# Reading a binding site through changes in a nanobody

## The site and the starting design

The most distinctive residue of this site is a glutamate on a strand, a negative charge in a neighborhood rich in lysine and arginine. The target is an ACT domain-containing protein from Archaea, and the binder is a nanobody. Structures and outcomes alike are computed, not measured, so real binding could turn out differently.

Target sequence: MQEIQVLVKDKPGELARVTEILGDHGINIRGISSDTRKRGDSFLRIVVNKEDQEKATSLLSISGGYKVKTNTLLFLSLINRPGELAKVAKLLAKQGINVESIYLRGSKKGLSGRPETEVVMNVSDLSGAQKLLKSFVVKK

Starting nanobody: QVQLQESGGGLVQAGGSLRLSCAASGNSFNFNRMGWYRQAPGKEREFVAGIFGADANYADSVKGRFTISRDNAKNTVYLQMNSLKPEDTAVYYCAAREGVEGPAYWGQGTQVTVSS

This is the structural model for those sequences.
């Protein structure tokens, strides 16, 4: 699963236009966030279902005229208890790996007998994070 | 694709010990999160012990008597069962799931019988 990054002007209506393009073509948005940069640029970060990723990217780049980039997401399973995410964040920070976006998905009792939460991240160094966090990584 | 295989079951007298092994295979599967379950005749399958990385978790009925451990080099999880009681008699299964929403994988089970 990939995160779609859309470079937009920092002006009213850009979120509405981007989401309308996807909606008009029946694409459900599973995650969305916005970063505003100081120099008038913003990124919209969009997660859609895997089967819709190529269509969404194509619609936004070709039909929408946006500059679009995709990033492979890191999937982790953590015990759902205080301090577990902080432990992961500290490990990443020690290795100079930025977390550029993060999504928390679902919590349910795992087969280890602990409640588990799936954490989905876009990180600055995917292969470095996968090696560092090997014990937490969920493979699709 | 992913296979779990239990071994080490058998017949043992009350107060005795057994060590179960769960060997896991499958190159794309992360075996960091595994559990032991048991099912006695006529009863529902119940949680016994689990491991998530370095975190070990136990059902109250076995805490202090059973110890779960892992050998990462062998992709094998162990259940050391001490001070066994007749009520520990069951088929023991190891289980794992990839992520929160992934399919569950179960072993075939190994019989443990504790005689009085």

Numbering runs sequentially along each chain, so it differs from standard antibody schemes. The glutamate is target E116. Around it lie the strand residues S77, L78 and I79, the arginines R81 and R114, the loop residues L111 and S112, and a helix end running from K134 through F136 into V137, V138 and K139. In the starting pose, the nanobody's CDR1 faces the helix end, CDR2 covers the strands, and CDR3 reaches K108, E116 and K139.

## CDR1 and CDR2 over the strands and helix end

Trial 1 changes the starting design at three places: S28H and N30H in CDR1, and F52R in CDR2. Computed binding goes down sharply, and the starting design stays the best so far. Binder F52 had packed against target S77, L78, I79, S112 and E116, while N30 hydrogen-bonded to the backbone of K134 and V137. With the changes, the model finds no dependable placement. Arginine could in principle pair with E116, but its charge probably sits poorly beside L78 and I79.

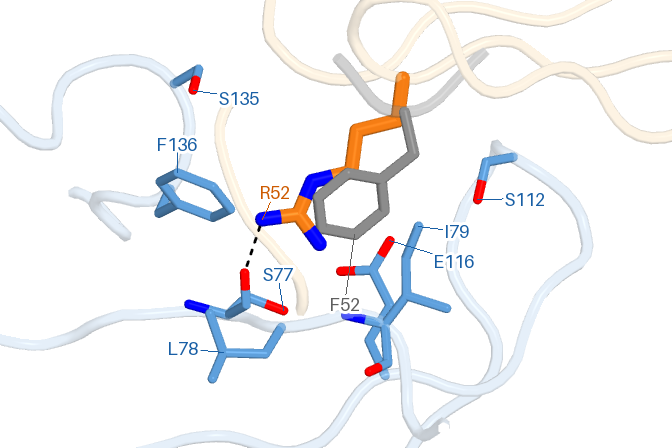
Close-up of F52R near target S77, L78, I79, S112 and E116, with the old side chain gray, the new one orange and the target's residues blue. The close-ups each come from a single predicted structure, whose polar contacts are dashed; the description keeps to bonds found in a majority of the models.

Trial 2 returns to the starting design and makes N30W in CDR1, D55E in CDR2 and A104I in CDR3. The predicted effect is strongly negative, so nothing is kept. D55 had formed salt bridges with target R81 and R114, and glutamate keeps that charge. A104 had only grazed L111. Again no trustworthy pose emerges. One inference is that bulky tryptophan poorly replaces the small amide of N30, which had hydrogen-bonded to the helix end.

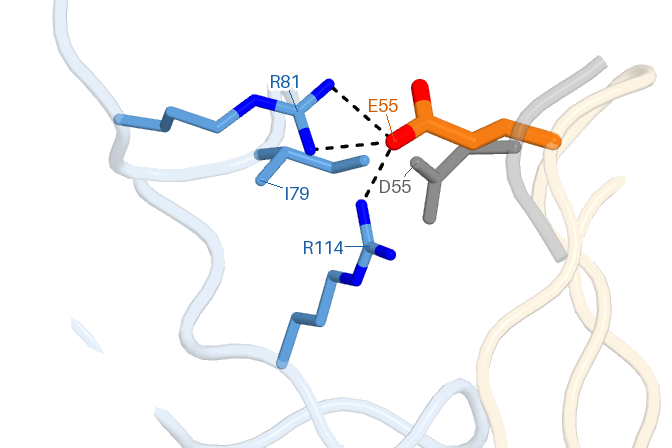
Close-up of D55E with target I79, R81 and R114.

Trial 3, also from the starting design, pairs S28Y in CDR1 with V100E in CDR3. Predicted affinity falls a long way, and the best design so far is unchanged. S28 had made only slight contact with target K139, whereas V100 had packed on K108 and E116. The new pose is too uncertain to read. Glutamate might attract K108, but it would also bring a negative charge close to E116, a likely source of repulsion.

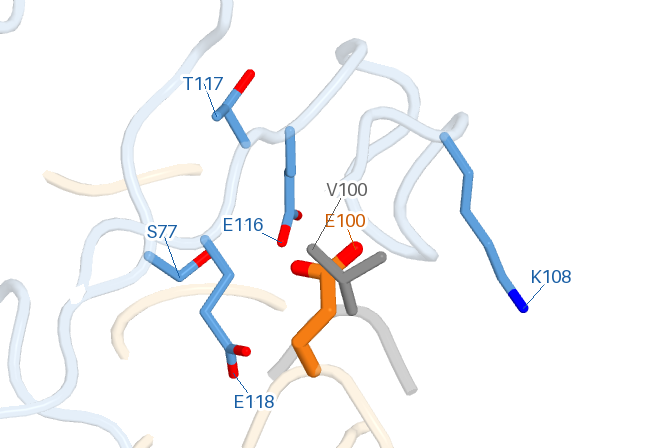
Close-up of V100E, laid onto the earlier design's pose, with target K108, E116, T117 and E118.

Trial 4 tries S28G and D55Y on the starting design. The modelled interface deteriorates badly, and both changes are dropped. At position 55, tyrosine takes the place of an aspartate that had packed on target I79 and bridged R81 and R114. The model no longer commits to a binding arrangement. Losing a negative charge that faced two arginines is a plausible reason, although S28G came along with it.

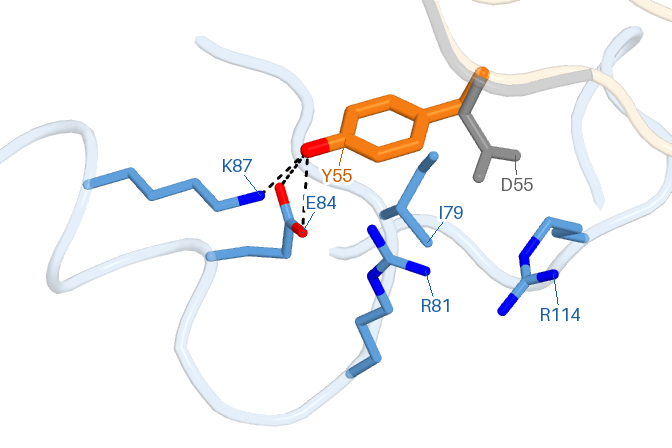
Close-up of D55Y with target I79, R81, E84, K87 and R114.

Trial 5 applies S28A and N32D in CDR1 and G50A in CDR2, still to the starting design. The combination is computed to be highly unfavorable and is set aside. N32 had packed on target S135 and hydrogen-bonded to its backbone; S28 and G50 had touched K139 and S112 only lightly. No reliable pose is available for comparison. Aspartate is close to asparagine in size, so its added charge may be what suits this spot less well.

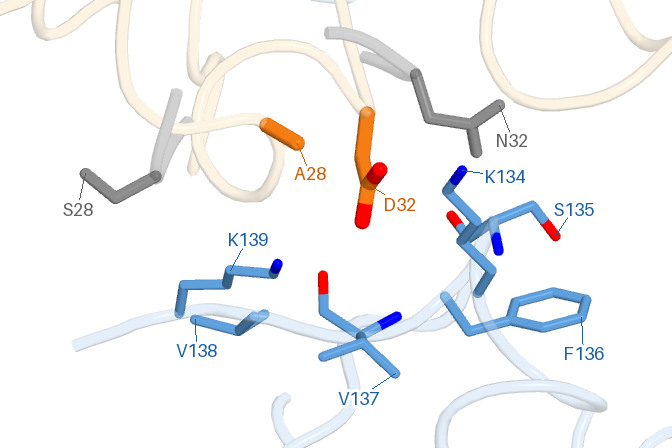
Close-up of N32D and S28A, laid onto the earlier design's pose, with target K134, S135, F136 and K139.

Trial 6 gives the starting design R33L in CDR1 and F52I in CDR2. Computed binding drops heavily, leaving the best design so far as it was. R33 had packed on target S77 and hydrogen-bonded to the backbone of S135, F136 and V137, beside the broad packing of F52. The variant's placement cannot be trusted. Leucine's side chain cannot hydrogen-bond, which may be part of the cost, but the trial does not separate it from the loss of the aromatic ring at 52.

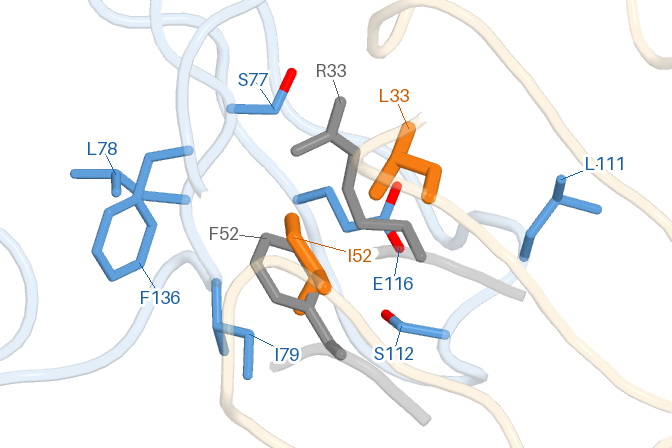
Close-up of F52I and R33L with target S77, L78, I79, S112, E116 and F136.

## The S77 strand, the R105 loop and their surroundings

Trial 7 combines F52H in CDR2 with E101Y in CDR3 on the starting design. The modelled interface improves, and both changes are carried forward in a new best design. H52 now hydrogen-bonds to target S77, at both its side chain and its backbone, and still packs on L78, I79 and E116. E101 had hardly met K108; Y101 packs on R105, K108 and E118 and hydrogen-bonds to the backbone of G106. Some CDR1 hydrogen bonds to the helix end disappear. A ring that can also hydrogen-bond appears to suit both places, though the two changes are not separated.

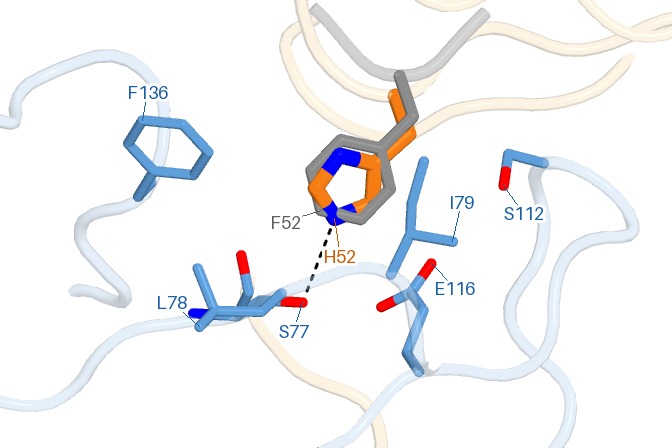
Close-up of F52H with target S77, L78, I79, S112, E116 and F136.

Trial 8 starts from this new best and makes H52F, which restores the original residue at 52, together with A95T in CDR3. Predicted affinity falls steeply, and the best design so far keeps H52 and A95. Phenylalanine cannot maintain the side-chain hydrogen bonds to target S77, a likely handicap. A95 had packed on L111, and the effect of threonine there cannot be isolated. The model offers no firm pose.

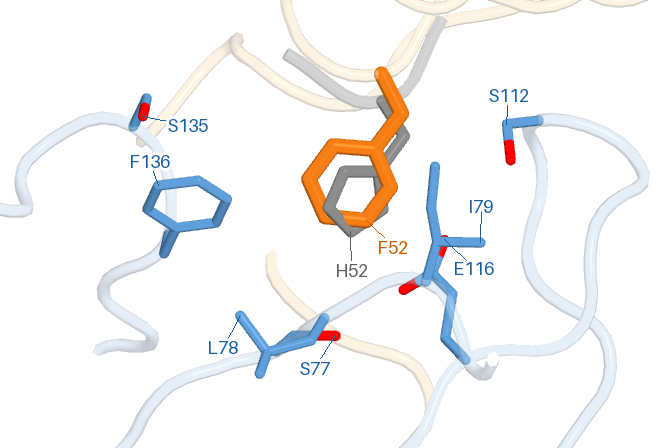
Close-up of H52F with target S77, L78, I79, E116 and F136.

Trial 9 puts S28G and G35D, both in CDR1, into the best design so far. The predicted effect is severely negative, and neither is kept. S28 had hydrogen-bonded to target K139 through its own backbone, which glycine also has, so the contacts do not explain a loss there. G35 had sat lightly against L111, where aspartate's charge is probably unwelcome. The resulting pose is not dependable.

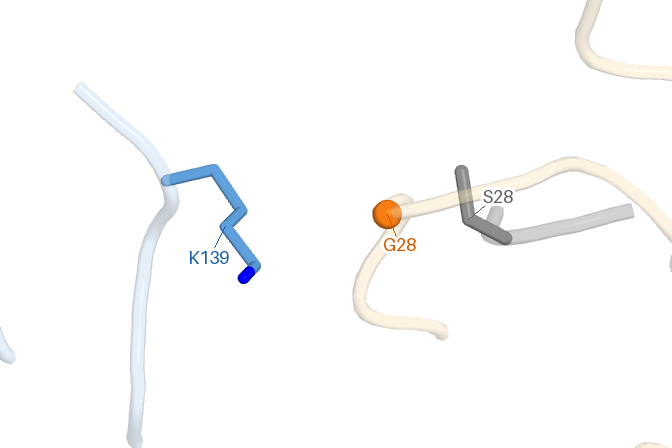
Close-up of S28G with target K139.

## The L111 to E116 stretch and the helix end

Trial 10 makes R33S in CDR1, A56P in CDR2 and G102S in CDR3 on the best design so far. Computed binding stays about level, so the best design does not change. R33 had packed on target S77 and hydrogen-bonded to the backbone of S135 and V137. S33 instead hydrogen-bonds to E116 and to the backbone of L111 and S112. P56 still only brushes R114, and S102 lies lightly against E118 and V138. Meanwhile, E98 loses its contacts with K139. These gains and losses may roughly cancel.

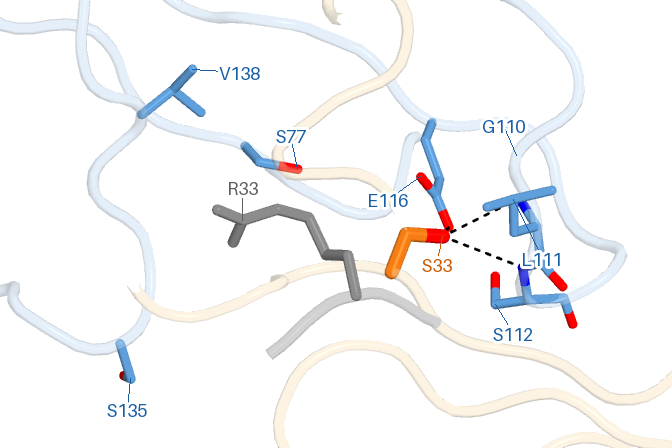
Close-up of R33S with target S77, L111, S112, E116 and S135.

Trial 11 places R33K in CDR1 and I51Y in CDR2 on the same best design. The pair is computed to be very unfavorable and goes no further. Lysine preserves the positive charge of R33, yet no convincing pose remains to show whether it keeps the hydrogen bonds to S135 and V137. I51 had only skimmed target S112, so the much larger tyrosine may crowd that spot.

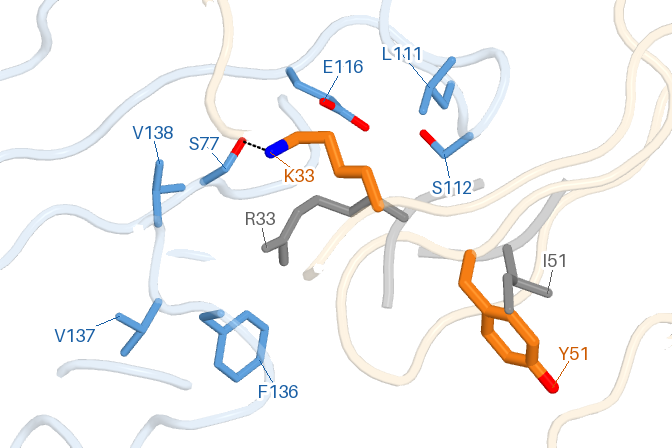
Close-up of R33K and I51Y with target S77, S112, E116, F136 and V137.

Trial 12 joins N32D in CDR1 to E98P in CDR3, again on the best design so far. The modelled interface worsens greatly, and the best stands. Here the pose shifts: D32 packs on target V137 rather than S135, and P98 makes only light contact with residues K134 to V137. E98 had packed on K139 and hydrogen-bonded to its backbone, which proline's side chain cannot do. That may contribute, but N32D and the shift are tangled up with it.

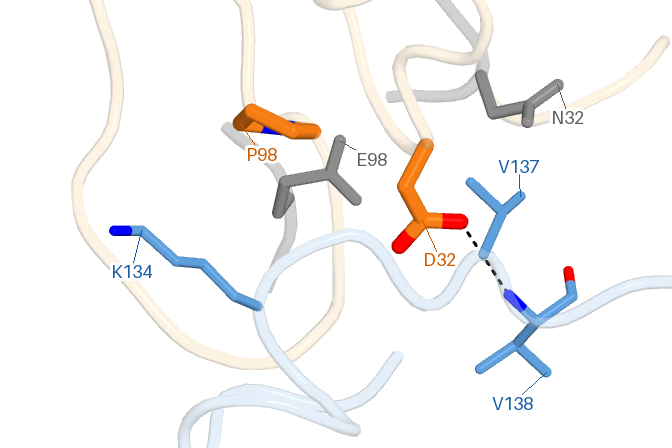
Close-up of E98P and N32D, with the old binder laid onto the new pose, near target K134, V137 and V138.

## CDR3 beside R105 and CDR1 beside E116

Trial 13 tests G50L in CDR2 and Y101R in CDR3 on the best design so far. Predicted affinity falls by a wide margin, and Y101 remains. That tyrosine had packed on target R105, K108 and E118 and hydrogen-bonded to the backbone of G106. Arginine might attract E118, but repulsion from R105 and K108 probably works against it. G50L adds bulk near S112, and the model gives no settled pose to divide the blame.

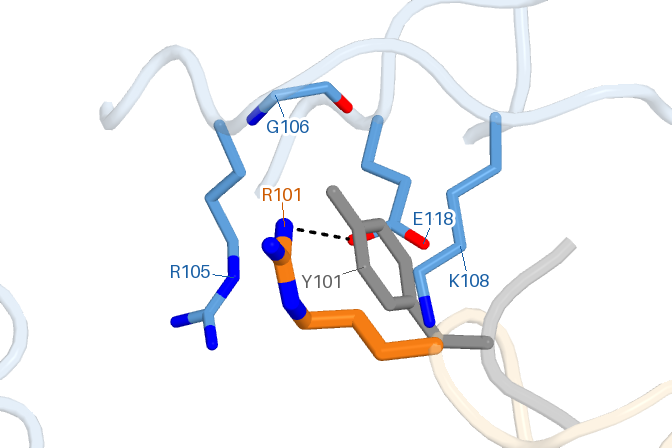
Close-up of Y101R with target R105, G106, K108 and E118.

Trial 14 brings R33K and M34F in CDR1 and G99Y in CDR3 to the best design so far. The predicted effect is markedly negative, and all three are discarded. M34 had lain lightly against target L111 and S112, and G99 against E118 and V138. Larger aromatic rings may be hard to fit at such places. With no secure pose, the share due to R33K stays unknown.

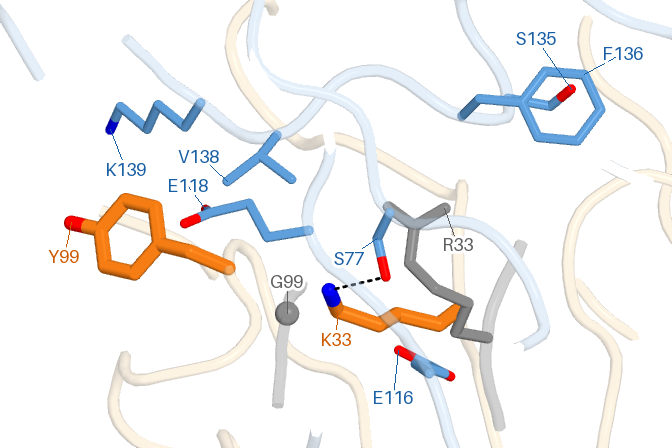
Close-up of R33K and G99Y with target S77, E116, E118, S135 and V138.

Trial 15 applies R33S in CDR1, G53V in CDR2 and R97Q in CDR3 to the best design so far. Computed binding goes up, and all three changes are carried forward. S33 hydrogen-bonds to target E116 and to the backbone of S112. G53 had no steady contact, while V53 packs on S135 and F136. Q97 still packs on L111, as R97 did. The added nonpolar packing of V53 is one plausible reason, but no variant isolates it.

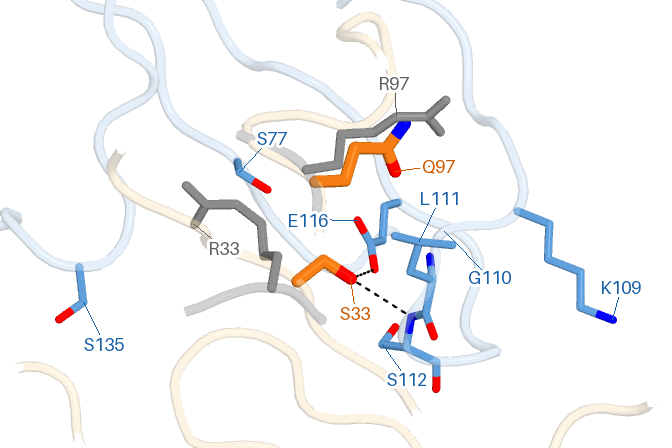
Close-up of R33S and R97Q with target S77, L111, S112, E116 and S135.

## The final design

The best design overall comes from trial 15. It carries R33S, F52H, G53V, R97Q and E101Y, and its predicted affinity is far above that of the starting design, with moderate confidence in the modelled interface.

Final nanobody: QVQLQESGGGLVQAGGSLRLSCAASGNSFNFNSMGWYRQAPGKEREFVAGIHVADANYADSVKGRFTISRDNAKNTVYLQMNSLKPEDTAVYYCAAQEGVYGPAYWGQGTQVTVSS

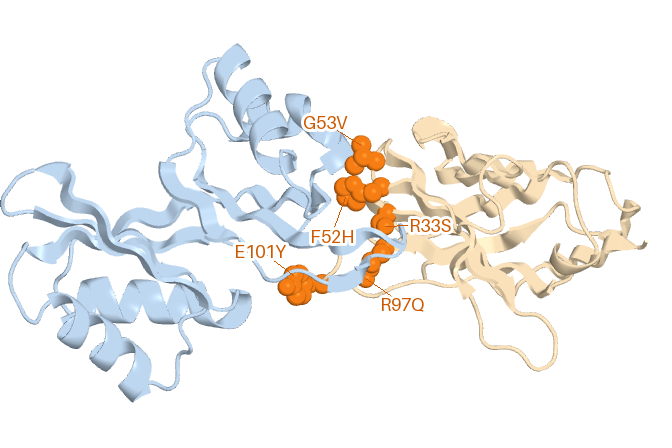
The whole final complex, with the target pale blue, the binder pale orange and the side chains that differ from the start shown as orange spheres.

## What this target wants from a binder

The predictions favor a CDR2 that meets the S77 strand with a ring able to hydrogen-bond. H52 fills that role in the final design, while arginine, isoleucine and a return to phenylalanine all fared poorly in combination with other changes. Nearby, D55 offers a negative charge to R81 and R114; glutamate and tyrosine both failed there, again in company, so charge alone may not be enough. V53 adds a modest nonpolar surface against S135 and F136.

In CDR1, small polar side chains look best. N30 and N32 hydrogen-bond to the backbone of the helix end, and S33 reaches E116 and S112. Arginine at 33 was workable, but the sets containing leucine or lysine were not.

In CDR3, V100 suits the space between K108 and E116, Y101 covers R105, K108 and E118, and E98 holds K139. Q97 keeps its packing on L111 without a positive charge. The predictions advise against a negative charge at 100, a positive one at 101, and added bulk at lightly touching positions such as 50, 51 and 99, though each of these warnings comes from combined changes. Position 28 teaches little: every set that altered it failed, but never on its own.